Researcher: The target is a FeoA family protein from Parvularcula: MTPLHQLRRGETGRIATINEDDDALIADLADAGFHVGEVIELLERGAIGGTPLAVRVGRAIVAVRRREATAIMVERT

The starting nanobody, numbered sequentially along its chain: QVQLVQSGGGLVQAGGSLRLSCAASVRITSNTALGWYRQAPGKQRELVADIFGASRTNYADSGKGRFTISRDNAKNTVYLQMNRLKPEDTAVYYCHALFLTEPFYDAWGQGTQVTVSS

Here is the predicted structure of the unmutated complex.
């Protein structure tokens, strides 16, 4: 199990946990499609220190902040 | 090449308001991650606010409660509404866009000076 930000470009993982205590942030992530059990793919890293990340979740491509990418724990698939 | 053209800065008295605008030369969609950064003399560029997707917003503590980021996709424009301005808000403000299409790319606006006098 590894933080999302440690995936390499093109790697996929299944969301195992979201280690975040802020209920508003959890709700925002859920609204963007990040649920335990979802498969995500790291598509690209941004120019600002490798963030934000571009990830695919379902049919959507979503930008992910560093705090979010650290909180989302995945199992590589 | 994507261009971000900024407007709306200037000189304002403390307690005043400014609205910064940033227009993109290409279509802004829900896949475009947009943000505002600022840089004061002698300091590093810092995040002020960003908006990912339609409404997933984030604000730096320095402007929380006073600043509002918004987007108008029909006008290809992102805004920063800055209320109750303080002298410490004096900086050059930059907009930033990350286009979440393949290939992924980002762009920076040219910068606009905001000066808040006491």
């Amino acid at each position: 199990m590894t933080p999302l930000h440690q995936l390499r470009r093109g790697e996929t993982g299944r969301i195992a946990t979201i280690n975040e205590d802020d209920d508003a942030l959890i709700a925002d992530l859920a609204d963007a499609g990040f649920h335990v059990g979802e498969v995500i793919e790291l598509l690209e890293r941004g120019a600002i220190g490798g963030t934000p990340l571009a990830v695919r979740v379902g049919r959507a491509i979503v930008a992910v902040r560093r705090r979010e990418a650290t909180a989302i724990m995945v199992e590589r698939t | 090449q994507v261009q971000l053209v900024q407007s709306g800065g200037g000189l304002v008295q403390a307690g005043g308001s400014l609205r910064l605008s940033c227009a993109a030369s290409v279509r802004i969609t829900s896949n475009t991650a947009l943000g505002w950064y600022r840089q004061a003399p002698g300091k590093q560029r810092e995040l002020v606010a960003d908006i990912f997707g339609a409404s997933r917003t984030n604000y730096a503590d320095s402007g929380k409660g006073r600043f509002t980021i918004s987007r108008d996709n029909a006008k290809n424009t992102v805004y920063l509404q800055m209320n109750r301005l303080k002298p410490e808000d004096t900086a050059v403000y930059y907009c930033h866009a990350l286009f979440l299409t393949e290939p992924f790319y980002d762009a920076w606006g040219q910068g606009t000076q905001v000066t808040v006098s006491s």

Every structure and outcome here is computed, and none is measured.

What does the mutation N58L do in the binder's CDR2?

Modeller: The modelled interface improves. Asparagine contacts the target's R65, while leucine also reaches its helical L25, plausibly a better match for a nonpolar side chain. The binder's D106 gains a hydrogen bond to the target's A47 backbone too. N58L is carried forward.

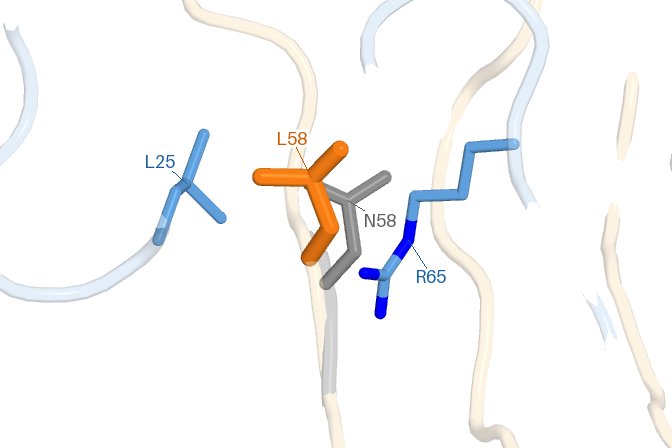
N58L beside target L25 and R65, with the old side chain gray, the new one orange and target residues blue. Throughout, dashed lines are the polar contacts of just the one model drawn; the text follows the consensus of the predictions, so the two can differ.

Researcher: What about R56Y, in the same loop?

Modeller: It comes out far behind in the prediction, with no reliable placement on the target. Arginine forms a salt bridge with the target's E68 and a backbone hydrogen bond with its R65. Tyrosine cannot supply the positive charge, which may explain the loss.

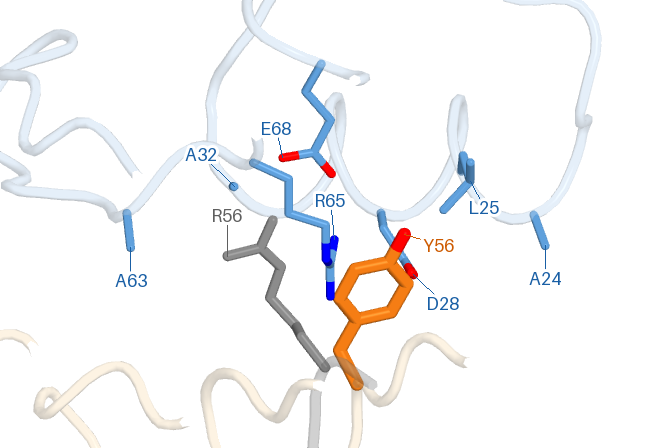
R56Y laid onto the earlier design's pose, with target residues including D28, R65 and E68.

Researcher: And D106A, in CDR3?

Modeller: That is predicted to destabilize the complex greatly. Aspartate lies against the target's G46 and A47 and hydrogen-bonds to the A47 backbone. Alanine has no polar side chain and keeps no lasting contact, so this loop probably loses an anchor.

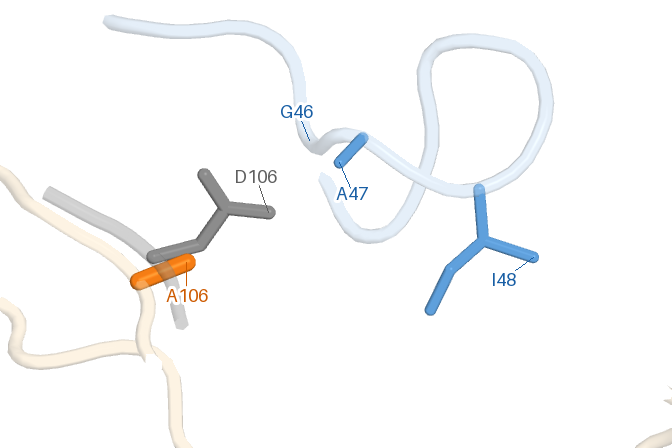
D106A near target G46, A47 and I48.

Researcher: How does T57S fare in CDR2?

Modeller: The modelled interface deteriorates. Both residues only graze the target's R65. Farther away, the binder's D106 loses its hydrogen bond while other contacts form at the target's T51 and L53. Removing a methyl group may shift the fit, but the local contacts don't explain it.

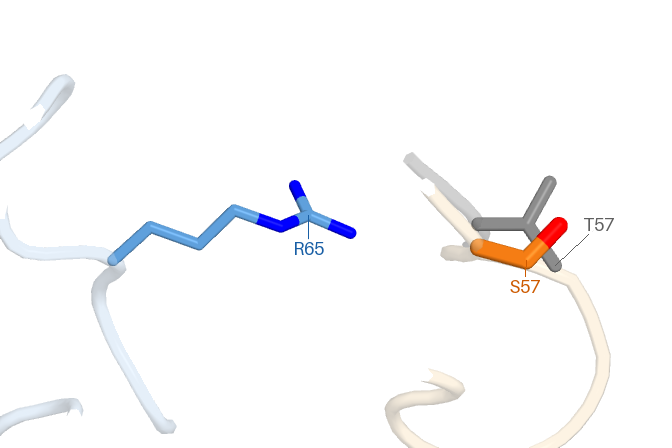
T57S beside target R65.

Researcher: What happens with F52L, also in CDR2?

Modeller: It is computed to be unfavorable. Phenylalanine covers the target's P52, A63, V64 and R65. Leucine misses V64, and the binder's D106 again loses its hydrogen bond. The broad ring seems to fill this surface better.

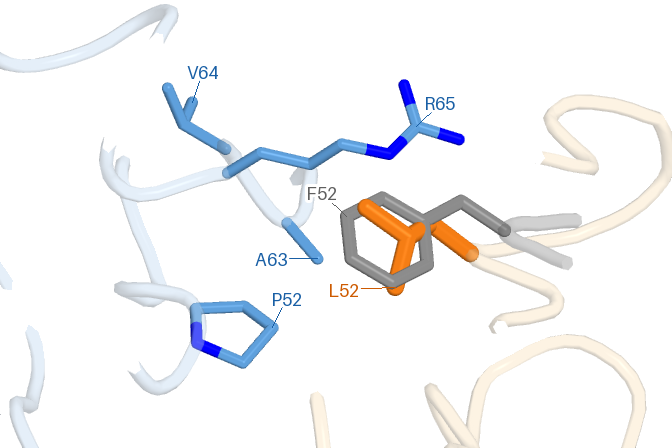
F52L against target P52, A63, V64 and R65.

Researcher: Suppose the mutation is T57Y.

Modeller: That candidate comes out ahead in the prediction. Threonine brushes the target's R65, and tyrosine brushes D28 as well. Such faint contacts offer little explanation. The best design so far now carries N58L and T57Y.

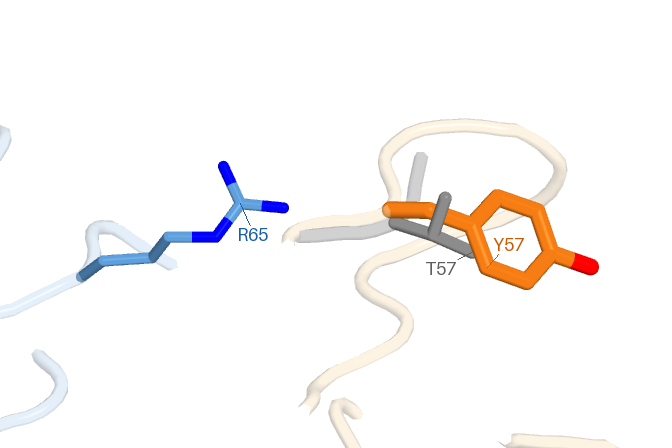
T57Y beside target R65.

Researcher: What does H96D do in CDR3?

Modeller: The binder becomes much less likely to bind, by the model, and has no dependable pose. Histidine rests against the target's P52. A shorter, negatively charged side chain is presumably a poor partner for that nonpolar ring.

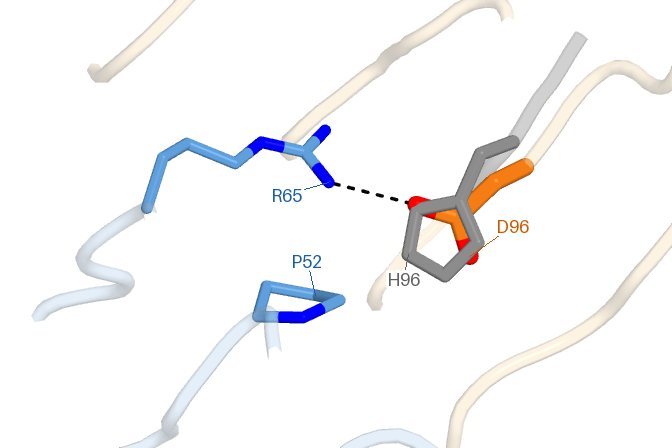
H96D with target P52 and R65.

Researcher: Take Y57T and L58N in CDR2 together with F99Y and P103S in CDR3.

Modeller: The modelled interface deteriorates sharply. The CDR2 mutations restore the starting residues, giving up the touch on the target's D28 and the contact with its L25. Binder positions 99 and 103 make no consistent contact before or after. Undoing earlier gains probably contributes, but the effects cannot be separated.

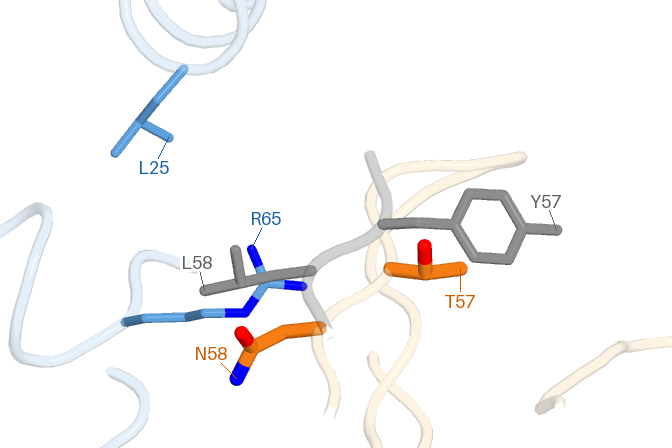
L58N and Y57T near target L25 and R65.

Researcher: What about combining F52Y and R56H in CDR2 with L100R and Y105I in CDR3?

Modeller: That is computed to be highly unfavorable, and no convincing pose emerges. It replaces the arginine that pairs with the target's E68, and puts a charge where leucine meets the target's nonpolar A54, I61, V62 and A63. It also adds a hydroxyl to the ring on the target's P52, while binder Y105 has no stable contact to lose. No single mutation can be blamed.

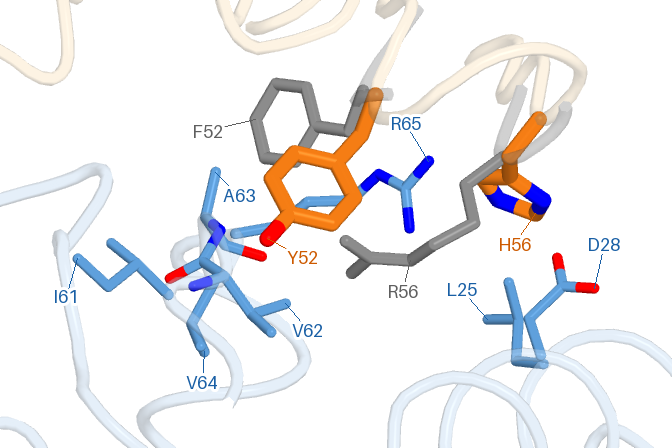
R56H and F52Y laid onto the earlier design's pose, with target residues including D28, A63 and R65.

Researcher: How does F104I do in CDR3?

Modeller: It comes out behind in the prediction. Phenylalanine contacts the target's L43, E44 and I61, and isoleucine trades I61 for A54. Binder E102 picks up I61 and a salt bridge, but binder L58, L98 and D106 lose contacts. The smaller side chain appears to rearrange the fit.

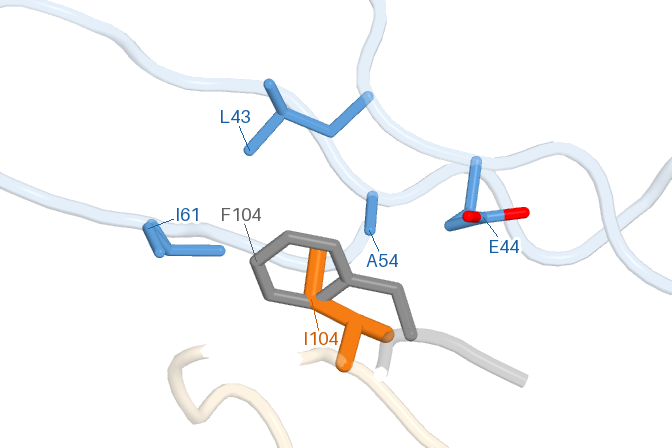
F104I against target L43, E44, A54 and I61.

Researcher: And F52L, now with Y57 beside it in the loop?

Modeller: Again it is predicted to destabilize the complex. Leucine misses the target's V64, binder L58 leaves the target's L25, and binder D106 loses its hydrogen bond. The ring seems to matter in both backgrounds.

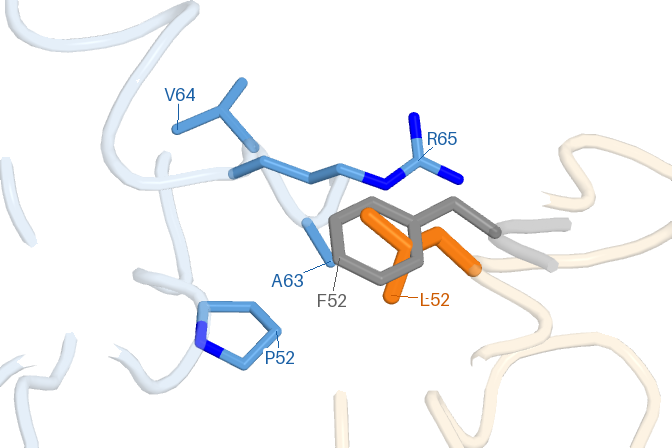
F52L with target P52, A63, V64 and R65.

Researcher: What about D106E, which keeps the charge?

Modeller: The modelled interface deteriorates. Glutamate retains both the contact with the target's G46 and the hydrogen bond to A47, while the target's A54 passes from binder L98 to F104. The extra length may fit less well, though the contacts don't settle it.

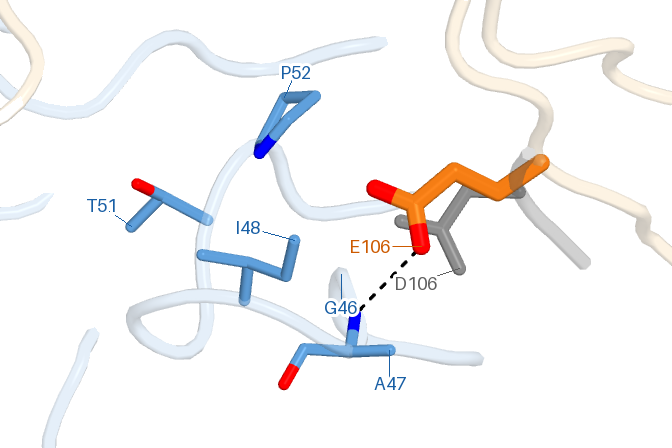
D106E near target residues including G46, A47 and I48.

Researcher: What does R56W do?

Modeller: By the model, it is far less likely to bind, with no trustworthy pose. Arginine lies against the target's D28, hydrogen-bonds to the A63 backbone and pairs with E68. Tryptophan, like tyrosine, is uncharged and bulky, and apparently cannot replace that polar network.

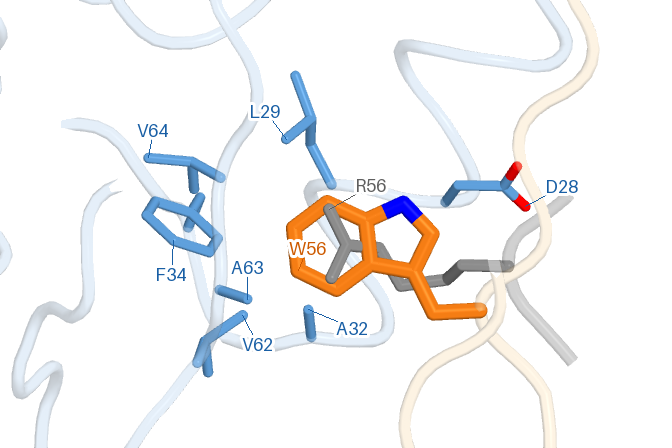
R56W with target residues including D28, L29 and A63.

Researcher: And Y57D?

Modeller: It falls far behind in the prediction. Aspartate still grazes the target's R65 but no longer D28. Next door, binder R56 shifts toward the target's A24 and D28, losing its E68 salt bridge and A63 hydrogen bond. The added negative charge may disturb that arginine.

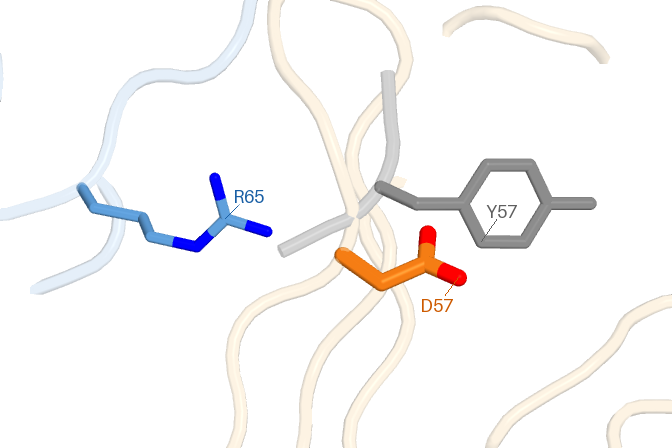
Y57D beside target R65.

Researcher: How does L100F fare in CDR3?

Modeller: It is predicted to destabilize the complex strongly. Phenylalanine keeps leucine's contacts with the target's I61, V62 and A63 but loses A54, and binder L58 and L98 also lose contacts. The ring may be the wrong shape for this strand surface.

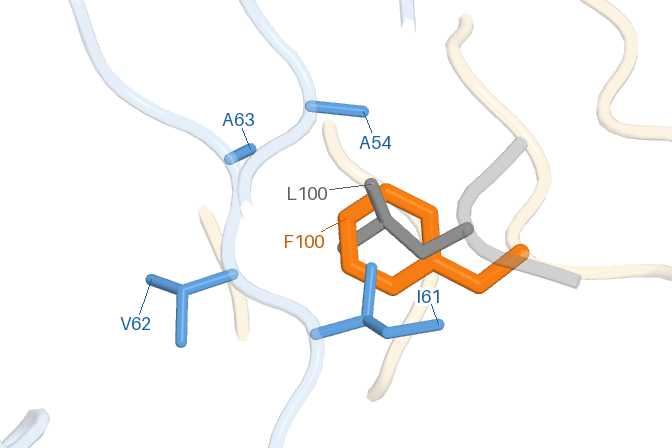
L100F against target A54, I61, V62 and A63.

Researcher: Consider F52Y, Y57V, L58M and D106N together.

Modeller: The modelled interface deteriorates greatly. Yet each new residue keeps its predecessor's target partners, and asparagine preserves the hydrogen bond to A47. Binder L98 loses the target's A54, while binder Y37 and F104 gain contacts. These shifts explain little, and no mutation is isolated.

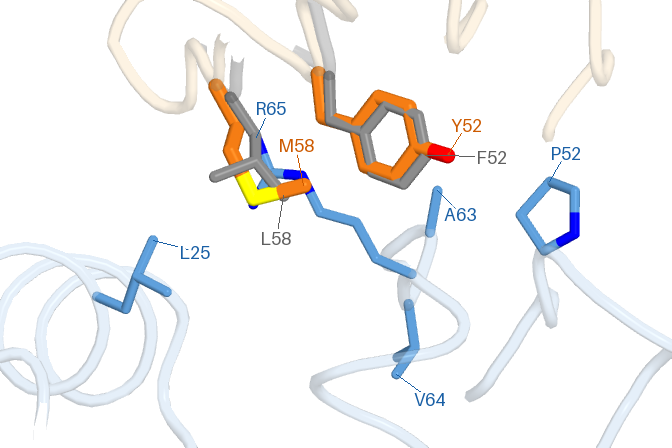
F52Y and L58M with target L25, P52, A63, V64 and R65.

Researcher: What about L100V?

Modeller: It is computed to be very unfavorable. Leucine sits snugly on the target's A54, I61, V62 and A63, whereas the shorter valine only skims A54, I61 and A63. Together with the phenylalanine result, this suggests that length and shape matter here as well as hydrophobicity.

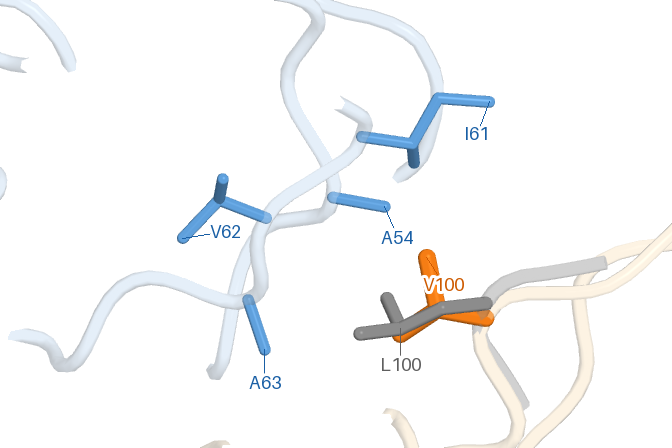
L100V against target A54, I61, V62 and A63.

Researcher: And L98M, F99Y, P103G and F104I, all in CDR3?

Modeller: That candidate comes out ahead in the prediction, and all four are carried forward. Binder M98 keeps the target's P52. Binder L100 and position 98 both give up the target's A54, which I104 now covers along with L43, E44 and I61. Binder Y99 and G103, like their predecessors, make no persistent contact. Since F104I alone comes out behind, its effect seems to depend on its neighbors. Glycine might loosen the loop, but no single mutation can take the credit.

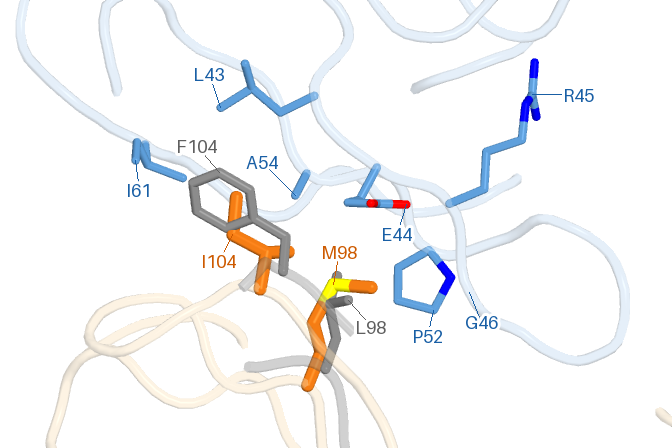
F104I and L98M with target residues including L43, E44, P52, A54 and I61.

Researcher: Which design is best overall?

Modeller: That one, carrying N58L, T57Y, L98M, F99Y, P103G and F104I. It is far ahead of the start in the prediction, with a confidently modelled interface.

Its sequence is: QVQLVQSGGGLVQAGGSLRLSCAASVRITSNTALGWYRQAPGKQRELVADIFGASRYLYADSGKGRFTISRDNAKNTVYLQMNRLKPEDTAVYYCHAMYLTEGIYDAWGQGTQVTVSS

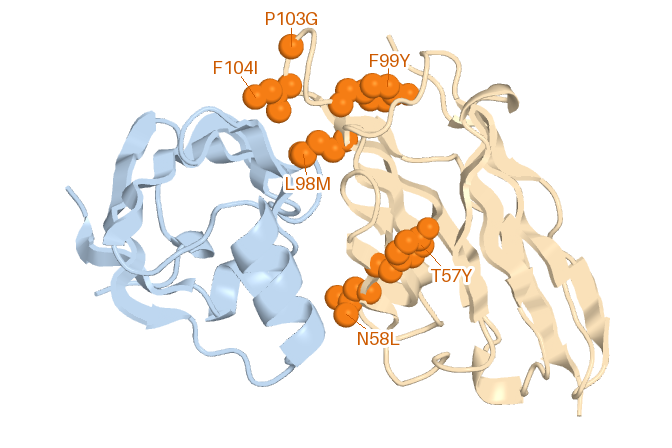
The final complex, with the target pale blue, the binder pale orange and side chains that differ from the start as orange spheres.

Researcher: What does this target want from a binder?

Modeller: The predictions favor well-fitted nonpolar side chains on its strands, with polar anchors on either side. In CDR2, they favor phenylalanine at 52 over the target's P52 and A63 to R65, arginine at 56 for the target's E68 and A63 backbone, tyrosine at 57, and leucine at 58 reaching the target's L25. Binder D50 pairs with the target's R65 and framework W108 contacts its I48, though neither is varied.

In CDR3, they favor histidine at 96 on the target's P52, leucine at 100 across I61 to A63, and aspartate at 106 for the A47 backbone. Methionine at 98 and isoleucine at 104 are favored only as a set with Y99 and G103.

The predictions argue against aromatic replacements for binder R56, aspartate at 57 or 96, serine at 57, leucine at 52, valine or phenylalanine at 100, and alanine or glutamate at 106. Even chemically similar replacements tend to weaken the modelled interface, so size and shape need as much care as charge.